Nanobody substitutions against a bacterial VRR-NUC domain-containing protein

The target, a bacterial VRR-NUC domain-containing protein: MSNGVVEGFNPAKKPKKREFKIEDYLKEQVEKIGGKCYKFVSPGYDGMPDRIVVFSGCVIFVETKRPGKKPRALQKIRLEELQMQGVITAVVSTKKEADFIVDFLSTRYWRT

The starting nanobody, numbered sequentially along its chain: QVQLQESGGGLVQPGGSLRLSCAASGRTFSTYNMSWFRQAPGKEREFVAVALRNGGSTFYADSVQGRFTVSRDDAKNTVYLQMNSLKPEDTAVYYCAISRALTLSEDFLYWGQGTQVTVSS

Structure prediction before any mutation:
Amino acid sequence: MSNGVVEGFNPAKKPKKREFKIEDYLKEQVEKIGGKCYKFVSPGYDGMPDRIVVFSGCVIFVETKRPGKKPRALQKIRLEELQMQGVITAVVSTKKEADFIVDFLSTRYWRT
Amino acid sequence: QVQLQESGGGLVQPGGSLRLSCAASGRTFSTYNMSWFRQAPGKEREFVAVALRNGGSTFYADSVQGRFTVSRDDAKNTVYLQMNSLKPEDTAVYYCAISRALTLSEDFLYWGQGTQVTVSS
């Protein structure tokens, strides 16, 4: 998806937009609190979550989706497998959902 | 299939306390995050608290921090919300919700039917 391209050019306008991608937003917000958001690749297993979020000893496997999209059947199976092993997982498709993950990581209440 | 049933709501005076329960039937829920949301008339549903699986961390909305305590009993498939120092602004229908993923998307949460809490003199 292209970054904020508009029809016609107007030199009086100041287009500074990049295409919104939820994964970039999540990464930026995690980095603001001092965490890391890595792309996760598992060559032996299809459908694995596409991000690992790490902050201060907490690890969350995150499946990012465009708004209105849901995990595919295989992706749901992988999330459930991780959950059964005691791993925190999340599905993030909106800024609100990303903000919740970041707030969860940054508040000391998740540590008690 | 999972069924969630909230209980413990009612009418209480300001400064009072209530304990909400949400019992889940069906599958064992040790692998689910169990949470509370609430919705006051004319407002959007808002997050209240979550108890993560495996005796994990709890997390609270700022508006209830220090007054509410969420807990869970995995052997009973039950989550609790102890509400102390209640205020009129806590008046709402309280919903229990479960998910294996940590998300605010209603599409990924399985919801209970709700229990009314009214804080009024």

All structures and binding effects here are computed estimates that only experiments could confirm.

1. What does A101K in the nanobody's CDR3 do? It is expected to reduce affinity, so the starting design remains the parent. Alanine only grazes target Q83, T89 and A90, and with lysine the complex cannot be modelled reliably. A long, charged side chain may be hard to accommodate against this partly nonpolar surface.

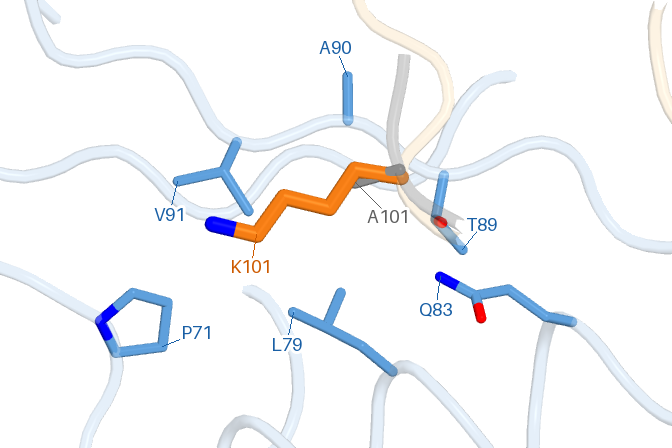
A101K overlaid on the parent's pose near target L79, Q83 and T89–V91, with the old side chain gray, the new one orange and target residues blue. Dashes in these pictures mark polar contacts in a single prediction; some don't hold up in repeat predictions, and the text doesn't count them.

2. How does F108G, also in CDR3, fare? Predicted affinity is about the same, and the parent stays. Phenylalanine rests against target K70, P71 and V91, whereas glycine merely brushes Q83. The nanobody shifts, losing hydrogen bonds from its T103 and S105 to target V91 and E97. The contacts do not explain why these losses cost so little.

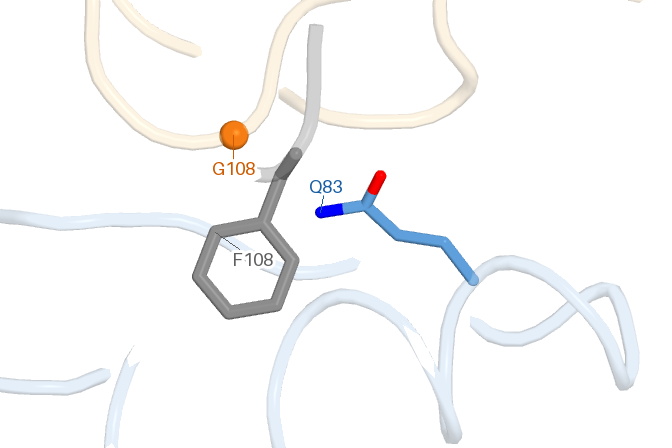
F108G beside target Q83, with the parent overlaid on the new pose.

3. What follows from F59L in CDR2? Affinity is expected to change little, and the substitution is not kept. The ring lies across target F100, D103, F104 and T107 on a helix, while leucine reaches only F100 and F104. Covering those aromatic residues may be the main job of this position.

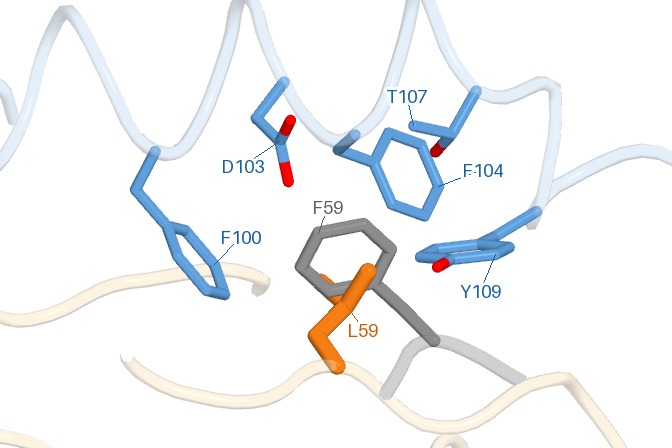
F59L with target F100, D103, F104, T107 and Y109.

4. What is the effect of L102S in CDR3? A reduction in affinity is expected, so the parent stands. Leucine nestles among target A90, F100, I101 and F104 while its backbone hydrogen-bonds to that of target T89. The serine variant yields no dependable model, plausibly because a small polar group leaves this hydrophobic pocket unfilled.

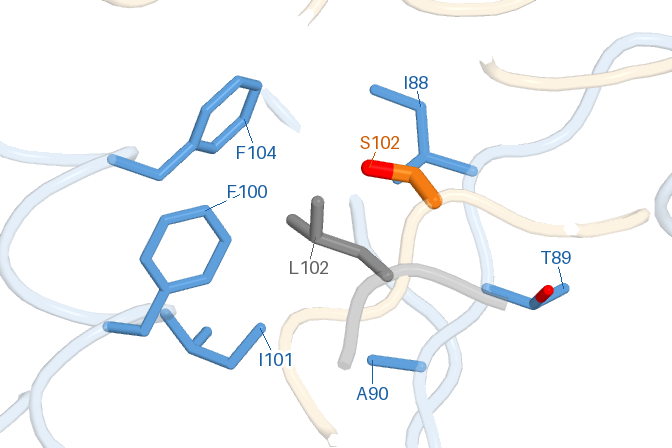
L102S overlaid on the parent's pose, among target I88–A90, F100, I101 and F104.

5. What about T103F, the next position in CDR3? This substitution is expected to reduce affinity and is dropped. Threonine hydrogen-bonds to the backbone of target V91, on a strand. With phenylalanine, which lacks the hydroxyl and may be too bulky here, the nanobody's placement becomes uncertain.

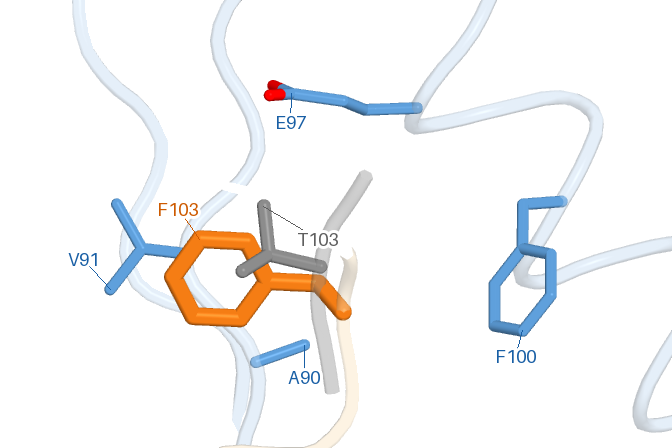
T103F near target A90, V91, E97 and F100.

6. How does the design respond to R53Y in CDR2? It is expected to enhance affinity greatly, and the variant becomes the parent. Arginine hydrogen-bonds to the backbone of target Q83 and touches G86. Tyrosine keeps that bond and lies against Q83 itself, while nanobody L52 gains contact with target I88. An uncharged ring probably fits this helix end better than a flexible, charged chain.

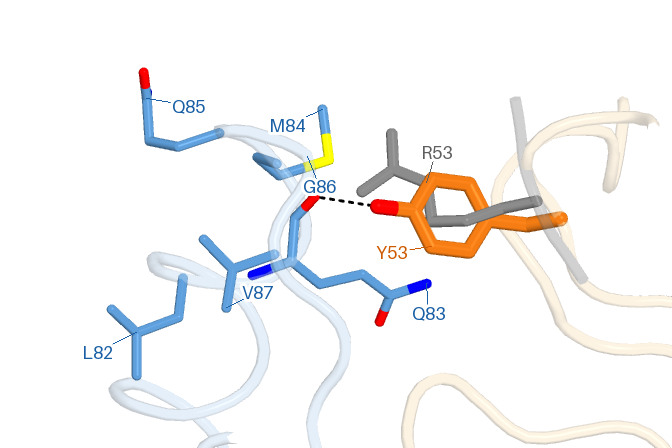
R53Y beside target residues L82 through V87.

7. What happens when T58R in CDR2 is paired with F108N in CDR3? The pair is expected to reduce affinity sharply, and neither is kept. Position 58 stays peripheral, trading a faint contact with target R108 for one with R111. Asparagine gives up the ring's contact with target V91 without finding a stable partner, and nanobody A101 leaves target A90. Lost packing or charge repulsion could contribute, but the two substitutions cannot be judged separately.

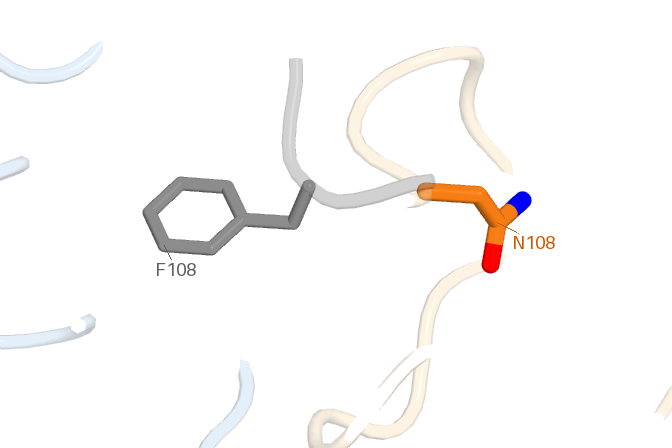
F108N with the parent overlaid on the new pose and no target residue close enough to draw.

8. What does L102R do in CDR3? A large drop in affinity is expected, leaving the parent in place. Leucine sits against target F100, I101 and F104, whereas the arginine variant has no trustworthy bound arrangement. Together with the serine result, this suggests that the pocket rejects polar side chains, short or long.

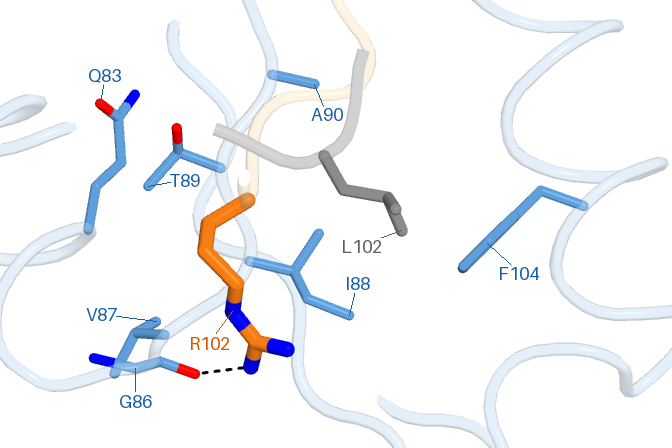
L102R with target Q83, G86–A90 and F104.

9. How do Y53L and S57E fare together in CDR2? They are expected to enhance affinity, and both pass into the new parent. Leucine still leans on target Q83, though without tyrosine's hydrogen bond. Serine hardly reaches target R108, but glutamate lies along it and forms a salt bridge. The backbone hydrogen bond of nanobody R100 also moves from target Q83 to T89, and nanobody F108 meets target L79. The charge pairing is an appealing explanation, although neither substitution is tested alone.

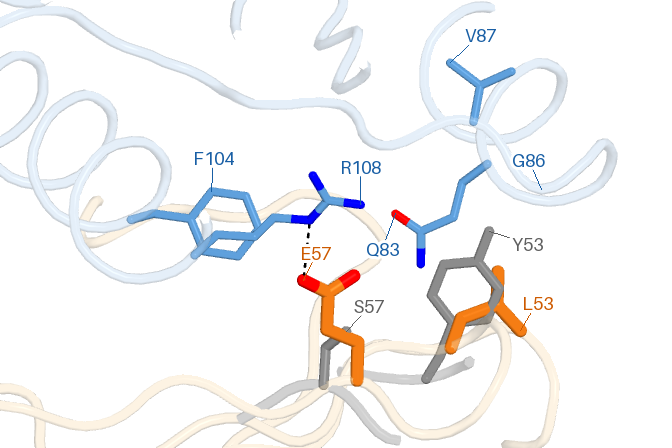
Y53L and S57E with target Q83, G86, V87, F104 and R108.

10. What comes of D107Q in CDR3? Affinity is expected to fall steeply, so aspartate stays. It forms a salt bridge with target K70 in a loop, whereas neutral glutamine only touches the lysine. Nanobody L102 also loses contact with target I88, and nanobody T103 its hydrogen bond to target V91. The salt bridge may help hold CDR3 in position.

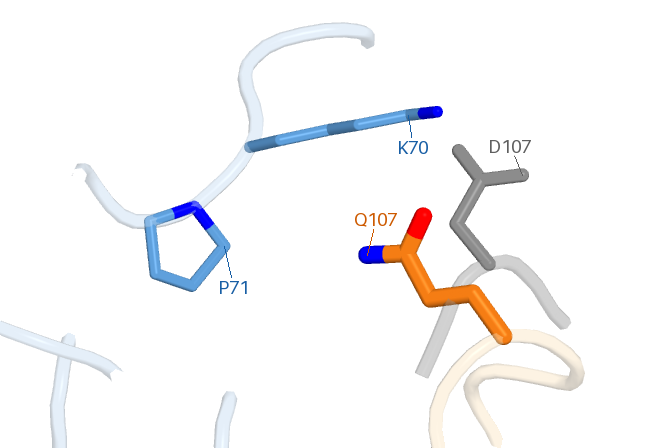
D107Q next to target K70 and P71.

11. What is the result of combining L53W in CDR2 with S105T in CDR3? The combination is expected to reduce affinity and is set aside. Tryptophan extends leucine's contact with target Q83 to G86, and threonine hydrogen-bonds to target E97, which serine only skims. Elsewhere, nanobody A101 gains contact with target T89, and nanobody L102 gains a backbone bond to target V91 but leaves target F100. Nanobody R100 and T103 lose their bonds to the target strand. This rearrangement may outweigh the gains, but it cannot be assigned to either substitution.

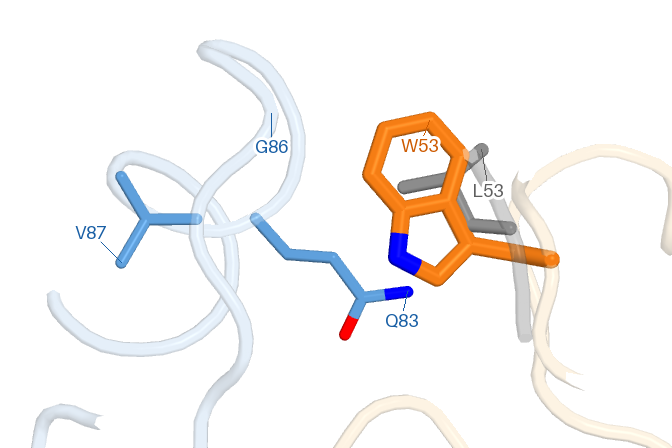
L53W with target Q83, G86 and V87.

12. How about E57L in CDR2 together with L102I in CDR3? Much weaker binding is expected, and the parent is unchanged. Leucine at 57 touches target F104 but forfeits the salt bridge to R108. Isoleucine at 102 keeps target I88 and I101 and adds contact with A90 and a backbone bond to V91, yet no longer meets F100 or F104. Either the missing charge pair or the poorer reach toward those rings could be responsible.

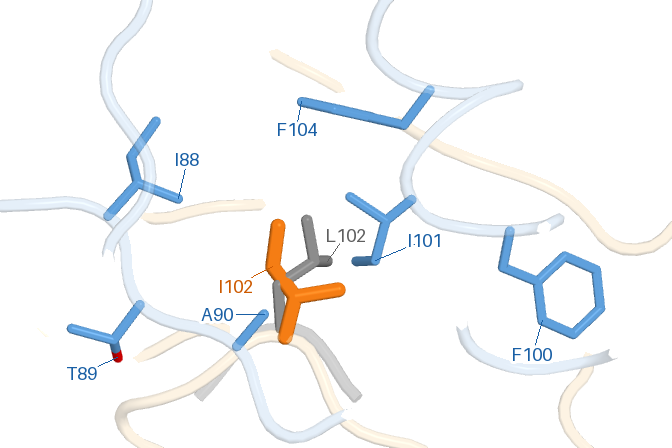
L102I among target I88–A90, F100, I101 and F104.

13. What does L104F in CDR3 bring? It is expected to reduce affinity substantially and is not carried forward. Leucine lies along target K96, E97 and F100 on a helix, while phenylalanine keeps only E97 and F100. Neighboring contacts shuffle too, with nanobody L102 moving from target I88 to A90. The rigid ring may fit this surface poorly and displace the loop.

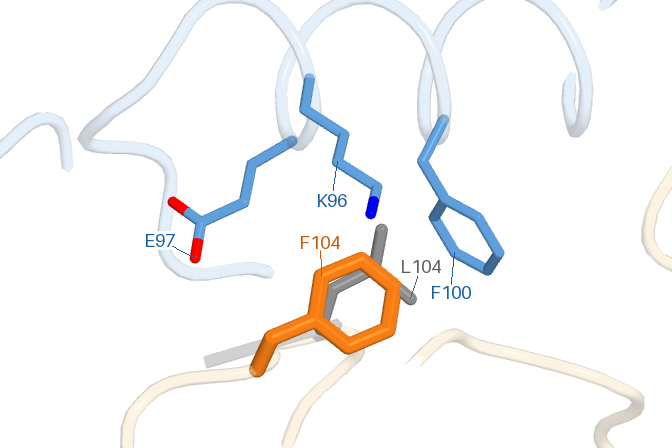
L104F against target K96, E97 and F100.

14. What happens when L53W in CDR2 comes with A101L in CDR3? Enhanced affinity is expected, and this variant takes over as the parent. Tryptophan spreads from target Q83 across G86, V87 and I88. Alanine at 101 touches target A90 and has a backbone hydrogen bond to Q83, while leucine instead covers L79, T89, A90 and V91. Nanobody R100 and T103 lose their bonds to the target strand, and nanobody F108 leaves target L79, but broader nonpolar contact seems to compensate. Given round 11, leucine is a plausible contributor, though it is not isolated.

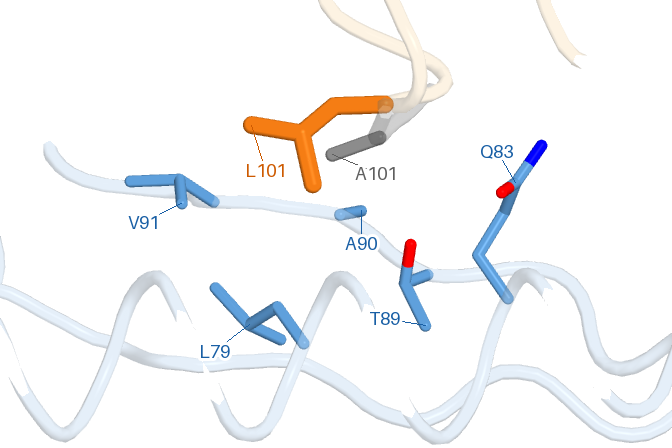
A101L with target L79, Q83, T89, A90 and V91.

15. How does D107I in CDR3 turn out? A severe reduction in affinity is expected, so the parent is retained. Isoleucine cannot replace aspartate's salt bridge to target K70, and the modelling finds no reliable way to seat the variant. With glutamine also faring badly, negative charge appears to be what this position needs.

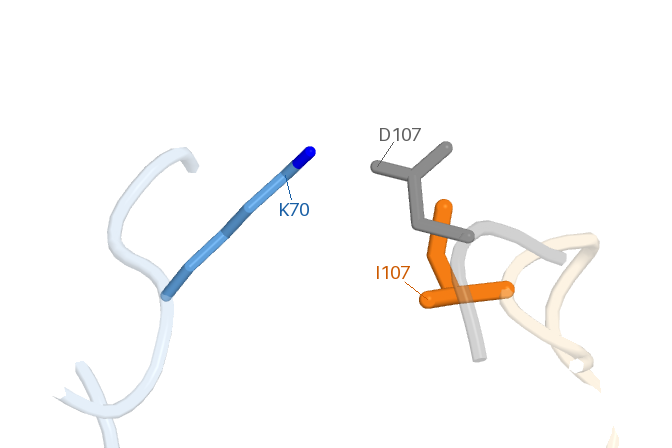
D107I overlaid on the parent's pose beside target K70.

16. What does S105T in CDR3 do by itself? Affinity is expected to stay roughly level, and serine is kept. Threonine turns a marginal contact with target E97 into a hydrogen bond, and nanobody R100 gains one to target Q83. Such bonds may do little more than replace those made with water.

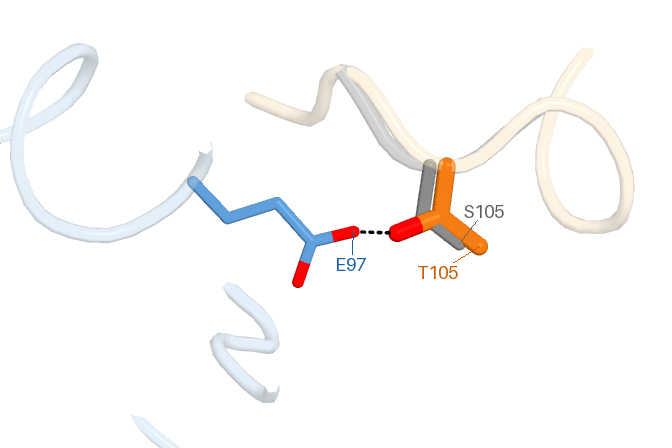
S105T next to target E97.

17. What is the effect of L104I in CDR3? It is expected to enhance affinity, and the variant becomes the parent. Isoleucine meets the same target residues as leucine, K96, E97 and F100, while nanobody N54 in CDR2 gains a hydrogen bond to the backbone of target G86. Its earlier branching might seat the loop better, but the local contacts do not explain the gain.

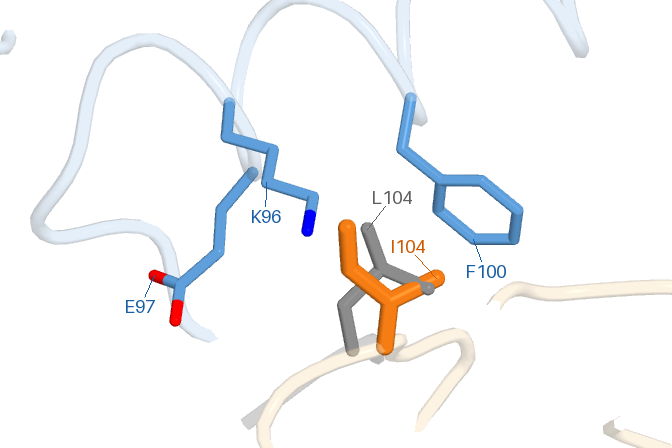
L104I against target K96, E97 and F100.

The best design overall comes from round 17 and differs from the start by R53W, S57E, A101L and L104I. Its interface is modelled with confidence, and it is expected to bind far more tightly than the starting nanobody.

Its sequence: QVQLQESGGGLVQPGGSLRLSCAASGRTFSTYNMSWFRQAPGKEREFVAVALWNGGETFYADSVQGRFTVSRDDAKNTVYLQMNSLKPEDTAVYYCAISRLLTISEDFLYWGQGTQVTVSS

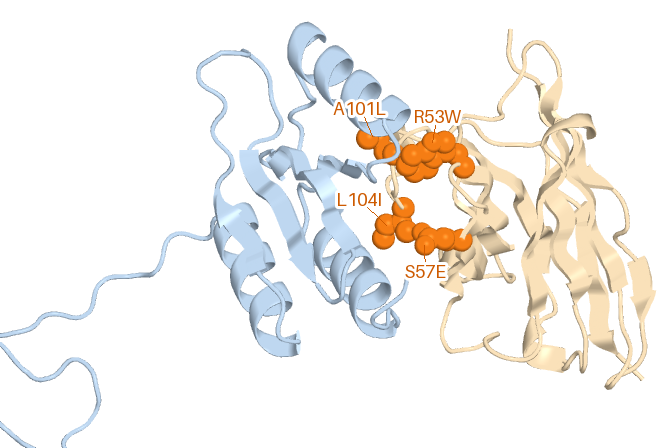
The whole final complex, with the target pale blue, the nanobody pale orange and side chains that differ from the start as orange spheres.

Against this target, the predictions favor a hydrophobic center built from aliphatic CDR3 side chains. Nanobody L101 covers the target's T89–V91 strand. Nanobody L102 pairs its backbone with target T89 and fills the pocket of I88, F100, I101 and F104. At nanobody position 104, isoleucine is the preferred fit against target K96, E97 and F100. In CDR2, they favor an uncharged residue with a broad surface at 53, beside target Q83–I88, and either phenylalanine or leucine at 59, over target F100 and F104.

Around that center, the predictions favor acidic side chains facing the target's basic ones. The evidence is clearest for nanobody D107 with target K70. Nanobody E57 with target R108 is supported only by paired substitutions, and the salt bridge from framework E44 to target K96 is untested.

The changes they disfavor in the nanobody are lysine at 101, polar or charged residues at 102, phenylalanine at 103 or 104, and loss of the charge at 107. An extra hydrogen bond, as with threonine at 105, does not by itself improve predicted affinity.